Researcher: The surface this antibody Fv covers is a mostly helical patch on the molybdopterin synthase sulfur carrier subunit from Cellulomonas.

The target sequence is: MALVRYTAAAAEAAGIAAEQVPASTVGELRAQVLTRHGGELAQLIGRCSFVVDGVASDDGAALGPSDVVDVVPDL

The starting binder is: VH: QVQLVESGAEVKKPGSSVKVSCKASGGSLNDYVFSWVRQAPGQGPEWMGGILPLIDFAKYAPKFQGRVTITADDFAGTVYMELSSLRSEDTAMYYCAKADLKPKGHAPDVWGKGTTVTVSS VL: QSVLTQPPSVSAAPGQKVTISCSGSSSNIEEGYVSWYQQLPGTAPKLLIYDNKKRPSGIPDRFSGSKSGTSATLGITGLQTGDEADYYCGTNDYSLALALVFGGGTKLTVL

The two are predicted to dock like this:
């Protein structure tokens, strides 16, 4: 389980500020987030950074159970 | 309204591979989650895996991990499933199915008609 | 073994009501969104209920869905002989990205 925090337009699109999500990689987390929240977030997701413990990370990055991931619109 | 059409029925020998295509009409693949689901005679549906083409992400059920590969070609409007190391218990009807990317999950709303894969020695 | 548990069969007379149960877990039925499918012999599954209780266009209101905790229920009233089919529950499972889980099916007989 990773703690996901949404900021700005991502929080509005998700309708929640934070949640626990099972994922072993950033790519898996992106898929979980899209299928949980769908349409509005899908429009933003290509322009969001997934920041793992303060470090912007690509989809291959591994996630541990203590990791915090911030979903940040970066337009 | 999206229509899904799987490729034709196949008869395969044990140990071989099969690749089934699913042509989606009526939209971009990027609007959907695609799932591959099989159903053996007299049994319920069994999820094999899925793909989210928008982010080029595929995931497989643990039972099929290492034997199944799911890919998408948005230009061709087609999703593929390849199952390797076939055995007789893989004989089933294979469906592609899709859900819209919308709030609240990804359970399919549209199913293809299915295609039979028969594995016999 | 199916991940979701359904009774193997149910039956009732024309005009009567039946319910079909579906049992799962916190990561699927409780946290997810349940769909119900009708499968006539030799055909692909057809969506009856989505988002726990919503009917797609063209599905009559004698079909209903509900969910409580880790269990879901399909209700069918005013049974008709054309309702004889296999019925499956299915839902997303958030323990794994993109995952779906299904019941083993319930054969409905209209006597």
């Amino acid at each position: 389980m990773a703690l996901v925090r949404y900021t700005a337009a991502a929080a509005e699109a998700a309708g929640i500020a934070a949640e626990q999500v099972p994922a072993s990689t950033v790519g898996e987390l992106r898929a979980q987030v899209l299928t949980r929240h769908g349409g509005e977030l899908a429009q933003l997701i290509g322009r969001c950074s997934f920041v793992v413990d303060g470090v912007a990370s690509d989809d291959g990055a591994a996630l541990g159970p203590s990791d915090v991931v911030d979903v940040v619109p970066d337009l | 309204q999206v229509q899904l059409v799987e490729s034709g029925a196949e008869v395969k020998k044990p140990g071989s591979s099969v690749k089934v295509s699913c042509k989606a009409s009526g939209g971009s693949l990027n609007d959907y989650v695609f799932s591959w689901v099989r159903q053996a005679p007299g049994q319920g549906p069994e999820w094999m895996g899925g793909i989210l083409p928008l982010i080029d992400f595929a995931k497989y059920a643990p039972k099929f991990q290492g034997r199944v590969t799911i890919t998408a070609d948005d230009f061709a409007g087609t999703v593929y499933m390849e199952l390797s190391s076939l055995r007789s218990e893989d004989t089933a009807m294979y469906y592609c199915a899709k859900a819209d990317l919308k709030p609240k999950g990804h359970a399919p709303d549209v199913w293809g008609k299915g295609t039979t894969v028969t594995v016999s020695s | 073994q199916s991940v979701l548990t359904q009774p193997p069969s149910v039956s009732a007379a024309p005009g009567q009501k039946v319910t079909i149960s579906c049992s799962g877990s916190s990561s699927n039925i409780e946290e997810g969104y349940v769909s119900w499918y009708q499968q006539l012999p030799g055909t692909a599954p057809k969506l009856l209920i989505y988002d726990n209780k919503k009917r797609p266009s063209g599905i009559p209101d004698r079909f209903s869905g509900s969910k409580s905790g880790t269990s879901a229920t399909l209700g069918i009233t005013g049974l008709q002989t054309g309702d004889e089919a296999d019925y499956y529950c299915g839902t997303n499972d958030y323990s794994l990205a993109l995952a779906l889980v299904f019941g083993g099916g319930t054969k409905l007989t209209v006597l």

How do they meet?

Modeller: Heavy-chain Leu52, Ile55 and Phe57 lie along the target helix around Ala31, and heavy-chain Lys59 pairs with target Glu28. The heavy-chain CDR3 reaches target Leu34 and Thr35, while the light-chain CDR3 meets Glu28, Gln32 and Arg36. Numbering runs sequentially along each chain. Every structure and outcome here is computed, not measured.

Researcher: Does mutating heavy-chain Leu54 to Phe and light-chain Tyr94 to Asp improve on the starting binder?

Modeller: No, predicted binding declines sharply. Phe54 settles against target Leu34 and Gly46, and Asp94 trades the tyrosine's packing on target Arg36 for a salt bridge. However, heavy-chain Ile55 leaves target Leu34, and light-chain Ala97 loses its backbone hydrogen bond to target Glu28. The new contacts apparently cannot repay those losses, though neither mutation can be blamed alone.

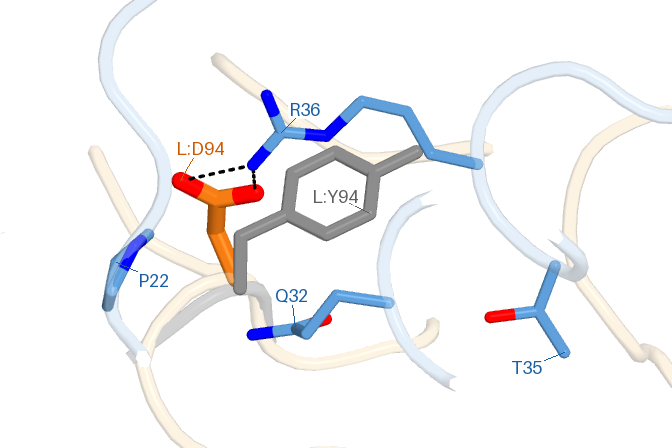
Light-chain Tyr94 to Asp, with the old side chain gray, the new one orange, and target Pro22, Gln32, Thr35 and Arg36 blue. In every panel, a dashed line is a polar contact in that particular model; some don't hold up in repeat predictions, and the text doesn't count them.

Researcher: Is the binder improved by heavy-chain Lys104 to Pro?

Modeller: It appears not; modelled binding worsens. The lysine only grazes target Thr35 and Arg36. Proline rests on target His37, but heavy-chain His106 comes off Thr35. Its rigid backbone may reshape the loop at that neighbour's expense.

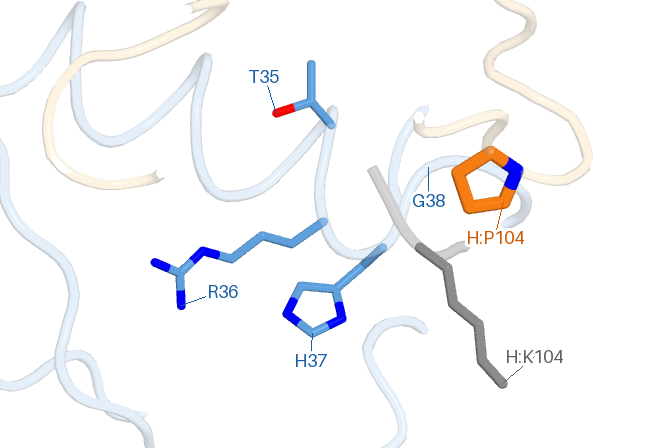
Heavy-chain Lys104 to Pro near target Thr35, Arg36, His37 and Gly38, with the old binder overlaid on the new pose.

Researcher: Does light-chain Leu96 to Asn make it bind better?

Modeller: No, it is predicted to bind worse. Both side chains merely brush target Glu28 and Gln32, so the contacts do not explain the drop.

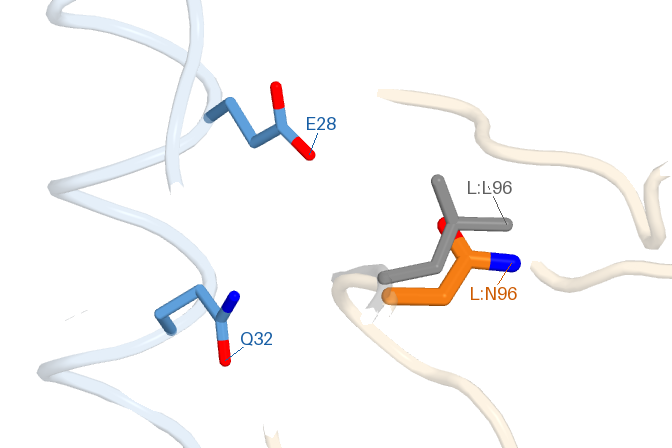
Light-chain Leu96 to Asn beside target Glu28 and Gln32.

Researcher: Light-chain Leu98 to Phe: tighter, looser or the same?

Modeller: Much looser, by prediction. Leucine hardly reaches target Ala31 and Thr35, whereas the ring presses on Thr35, as heavy-chain Leu52 now does too. Light-chain Ser95 gains a backbone hydrogen bond to target Gln32, but light-chain Tyr94 and Ala97 lose theirs to Gln32 and Glu28. The extra bulk probably shifts the loop along the helix.

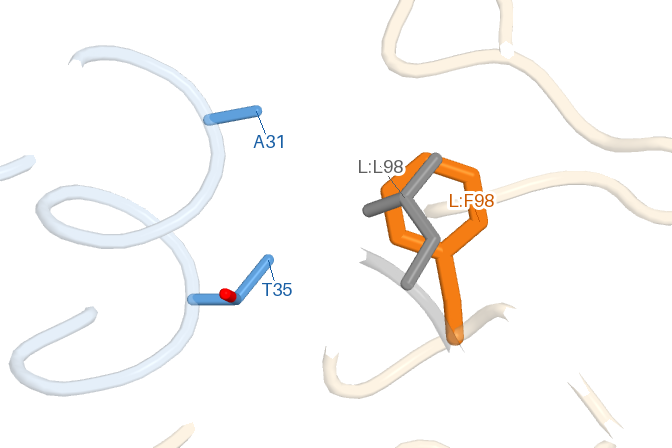
Light-chain Leu98 to Phe beside target Ala31 and Thr35.

Researcher: Does a variant with heavy-chain Pro103 to Tyr and Lys104 to Arg retain, exceed or fall short of the starting binding?

Modeller: It is predicted to exceed it, and becomes the incumbent with both mutations. Old and new side chains alike only skim the target between Thr35 and Gly39. The visible gain is a backbone-to-backbone hydrogen bond from heavy-chain Leu101 to target Gly39. The loop may sit better, but the credit belongs to the pair.

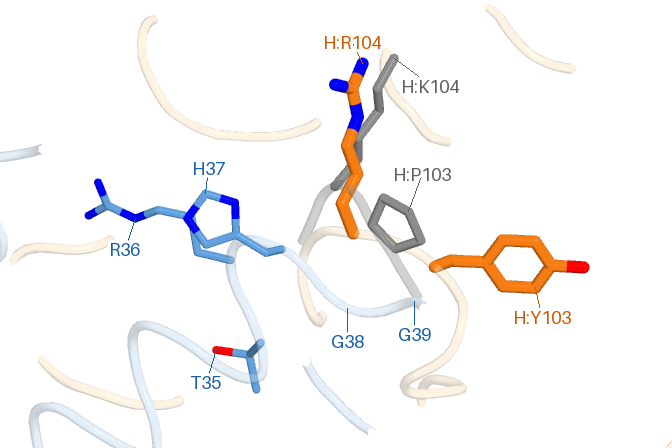
Heavy-chain Pro103 to Tyr and Lys104 to Arg along target Thr35, Arg36, His37, Gly38 and Gly39.

Researcher: How do heavy-chain Leu101 to His and Lys102 to Ser change affinity?

Modeller: They probably lower it greatly. Ser102 keeps the lysine's backbone bond to target Gly39. His101 still lies against target Leu34 but loses its own bond to Gly39. A polar ring may suit that greasy spot poorly, although the serine could also contribute.

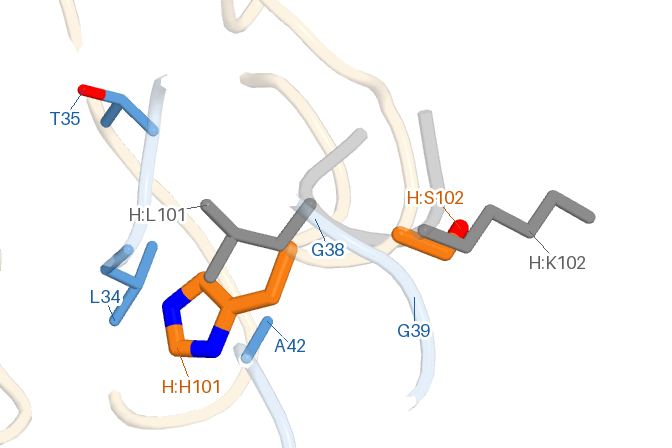
Heavy-chain Leu101 to His and Lys102 to Ser near target Leu34, Thr35, Gly38, Gly39 and Ala42.

Researcher: Compared with the incumbent, does light-chain Ala97 to Leu improve binding?

Modeller: No, computed binding falls steeply. Leucine adds target Ala31 to the alanine's contacts with Glu28 and Gln32, but gives up the backbone hydrogen bond to Glu28. The bonds from light-chain Tyr94 to target Gln32 and heavy-chain Leu101 to target Gly39 also disappear. A larger side chain seems to hold the loop away from its partners.

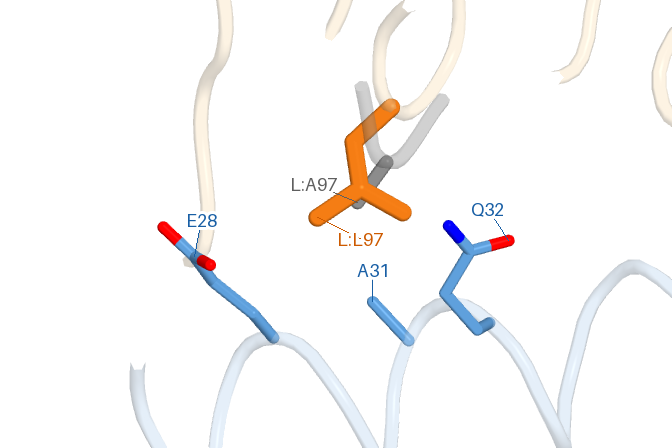
Light-chain Ala97 to Leu against target Glu28, Ala31 and Gln32.

Researcher: Is the incumbent improved by light-chain Tyr33 to Gly?

Modeller: It appears not; predicted binding barely changes. The tyrosine only grazes target Arg36 and glycine makes no lasting contact, so there seems little to lose in this pose. Tyr33 stays.

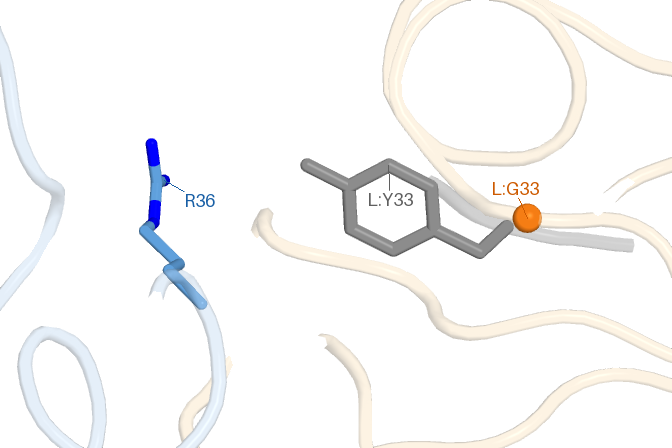
Light-chain Tyr33 to Gly near target Arg36.

Researcher: Does light-chain Leu96 to Gln make it bind better?

Modeller: No, modelled binding stays about the same, and leucine is kept. Glutamine brushes target Glu28 and Gln32 just as leucine does. Polarity alone therefore seems not to explain the asparagine result.

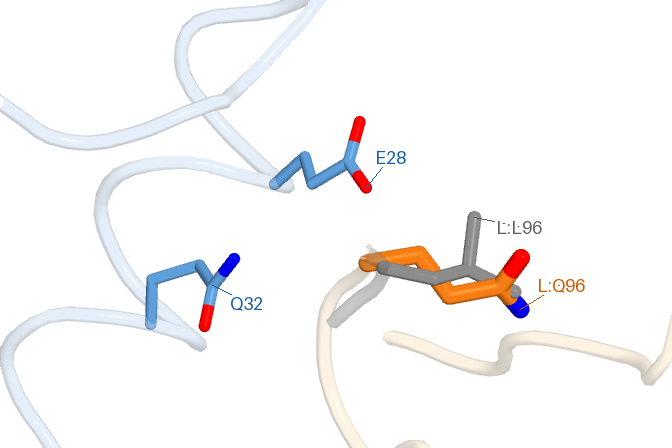
Light-chain Leu96 to Gln beside target Glu28 and Gln32.

Researcher: What is the verdict on heavy-chain Tyr103 to Asp with light-chain Leu96 to Lys?

Modeller: Looser, in the prediction. Asp103 loses the tyrosine's faint contact with target Thr35, Gly38 and Gly39, and Lys96 forms no salt bridge with nearby target Glu28. Light-chain Tyr33 actually engages target Arg36, and light-chain Tyr94 reaches target Pro22, so the contacts give no clear cause.

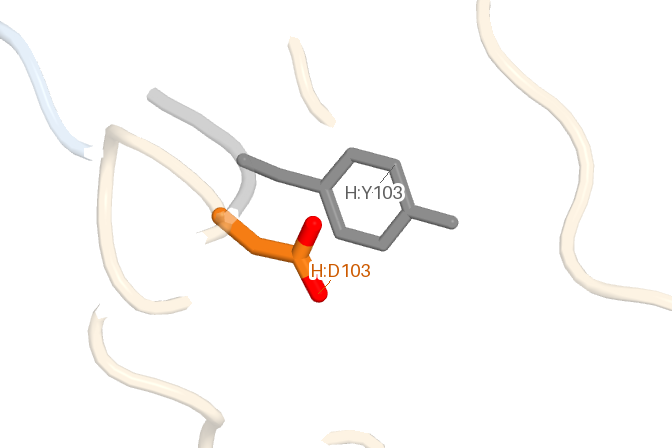
Heavy-chain Tyr103 to Asp, with no target residue close enough to be drawn.

Researcher: Does heavy-chain Leu101 to Ile retain, exceed or fall short of the incumbent's binding?

Modeller: It is predicted to exceed it, and is carried forward. Isoleucine gives up the backbone bond to target Gly39 but spans both Leu34 and Ala42. Heavy-chain His106 gains a hydrogen bond to target Thr35, and light-chain Tyr33 lies against target Arg36 and bonds to its backbone, while heavy-chain Ile55 slips off target Ala31. Branching nearer the backbone plausibly fits this hydrophobic patch better.

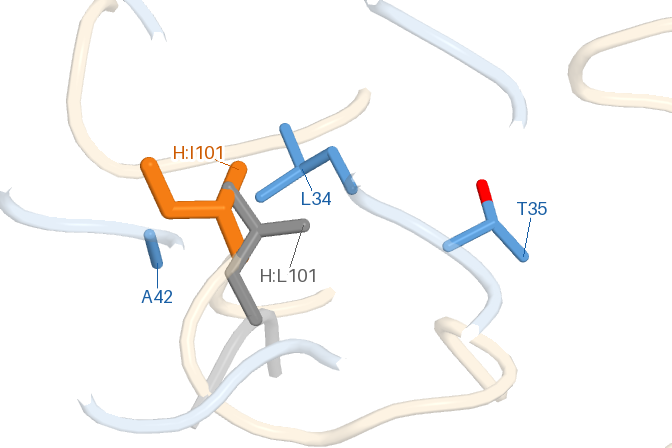
Heavy-chain Leu101 to Ile among target Leu34, Thr35 and Ala42.

Researcher: How do heavy-chain Leu52 to Val and light-chain Tyr94 to Phe change affinity?

Modeller: They probably raise it, and both join the incumbent. Valine withdraws from target Ala31 and only grazes Leu34. Phe94 keeps the backbone bond to target Gln32 and the contact with Arg36, and adds Thr35, which light-chain Asn92 vacates. Heavy-chain Ile55 returns to target Ala31, and light-chain Ala97 regains its bond to target Glu28. Trimming both side chains may let their neighbours settle, but their shares cannot be separated.

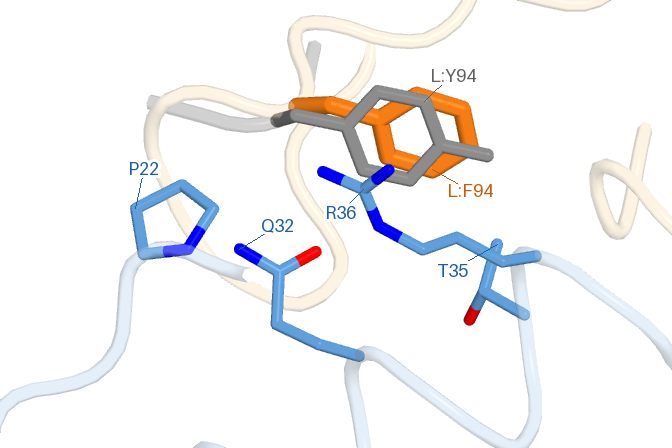
Light-chain Tyr94 to Phe near target Pro22, Gln32, Thr35 and Arg36.

Researcher: Do heavy-chain Ile55 to Ala and Gly105 to Leu improve on the incumbent?

Modeller: No, predicted binding declines sharply, and the complex is too uncertain for new contacts to be read. In the incumbent, Ile55 covers target Arg30 and Ala31, and Gly105 bonds backbone to backbone with target Thr35. Lost hydrophobic cover, crowding at the glycine, or both could be responsible.

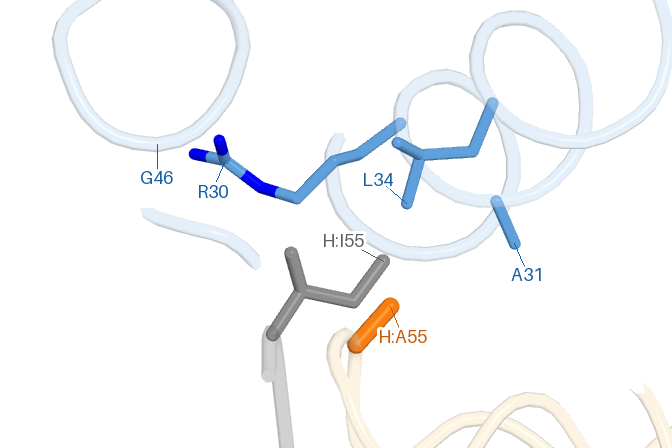
Heavy-chain Ile55 to Ala near target Arg30, Ala31, Leu34 and Gly46.

Researcher: Is the binder improved by heavy-chain Phe57 to Tyr and His106 to Tyr?

Modeller: It appears not; modelled binding is far worse. Tyr57 covers target Gly27, Glu28 and Ala31 as before. Tyr106 still touches target Thr35 but lacks the histidine's hydrogen bond there and its contact with Leu34. Heavy-chain Val52 and Ile55 move onto target Leu34, light-chain Phe94 swaps packing on target Thr35 for a backbone bond to Arg36, and light-chain Ala97 loses its bond to target Glu28. Losing the histidine is a plausible cause, though the new hydroxyl at position 57 may matter too.

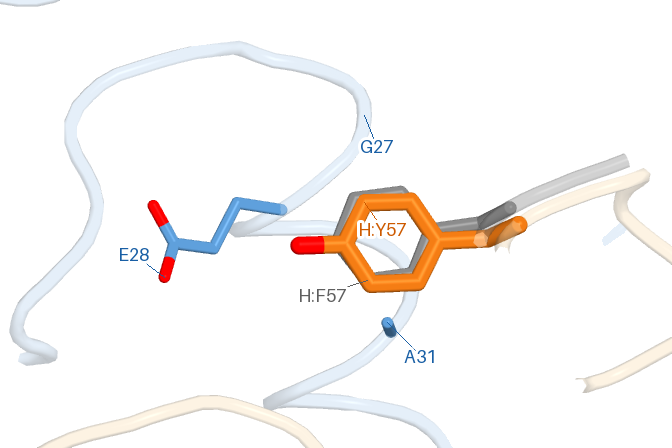
Heavy-chain Phe57 to Tyr over target Gly27, Glu28 and Ala31.

Researcher: Does light-chain Ala97 to Tyr make it bind better?

Modeller: No, it is expected to bind worse. Tyrosine only skims target Glu28 and Gln32, where alanine sits snugly. Its backbone bond to Glu28 is lost, as is that of light-chain Phe94 to Gln32. Leucine breaks the same bonds, which suggests this position needs a small side chain.

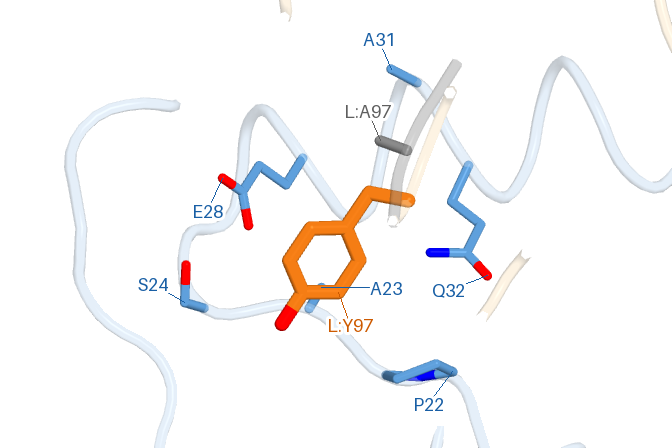
Light-chain Ala97 to Tyr near target Pro22, Ala23, Ser24, Glu28, Ala31 and Gln32.

Researcher: Which design is best overall?

Modeller: The one combining heavy-chain Leu52 to Val, Leu101 to Ile, Pro103 to Tyr and Lys104 to Arg with light-chain Tyr94 to Phe. It is predicted to bind far better than the start, with a confidently modelled interface.

Its sequence is: VH: QVQLVESGAEVKKPGSSVKVSCKASGGSLNDYVFSWVRQAPGQGPEWMGGIVPLIDFAKYAPKFQGRVTITADDFAGTVYMELSSLRSEDTAMYYCAKADIKYRGHAPDVWGKGTTVTVSS VL: QSVLTQPPSVSAAPGQKVTISCSGSSSNIEEGYVSWYQQLPGTAPKLLIYDNKKRPSGIPDRFSGSKSGTSATLGITGLQTGDEADYYCGTNDFSLALALVFGGGTKLTVL

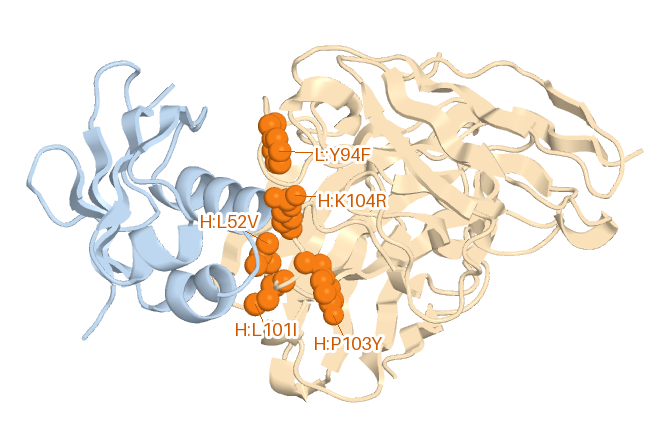
The whole final complex, with the target pale blue, the binder pale orange and the side chains that differ from the start as orange spheres.

Researcher: What does this target want from a binder?

Modeller: The predictions favor hydrophobic cover along the helix, with backbone hydrogen bonds holding the loops close. Heavy-chain Ile55 and Phe57 cover the target around Ala31, and a branched aliphatic residue, heavy-chain Ile101, spans target Leu34 and Ala42. An aromatic ring at light-chain 94 lies over target Thr35 and Arg36. The polar anchors include heavy-chain Lys59 on target Glu28, heavy-chain His106 on target Thr35, and the backbone of heavy-chain Lys102 on target Gly39.

They also favor keeping light-chain Ala97 small and, less certainly, heavy-chain Gly105, since both bond to the helix through their backbones. They disfavor extra bulk at light-chain 97 or 98, proline at heavy-chain 104 and asparagine at light-chain 96. Above all, they warn against gaining side-chain contacts at the cost of the light-chain backbone bonds to target Glu28 and Gln32.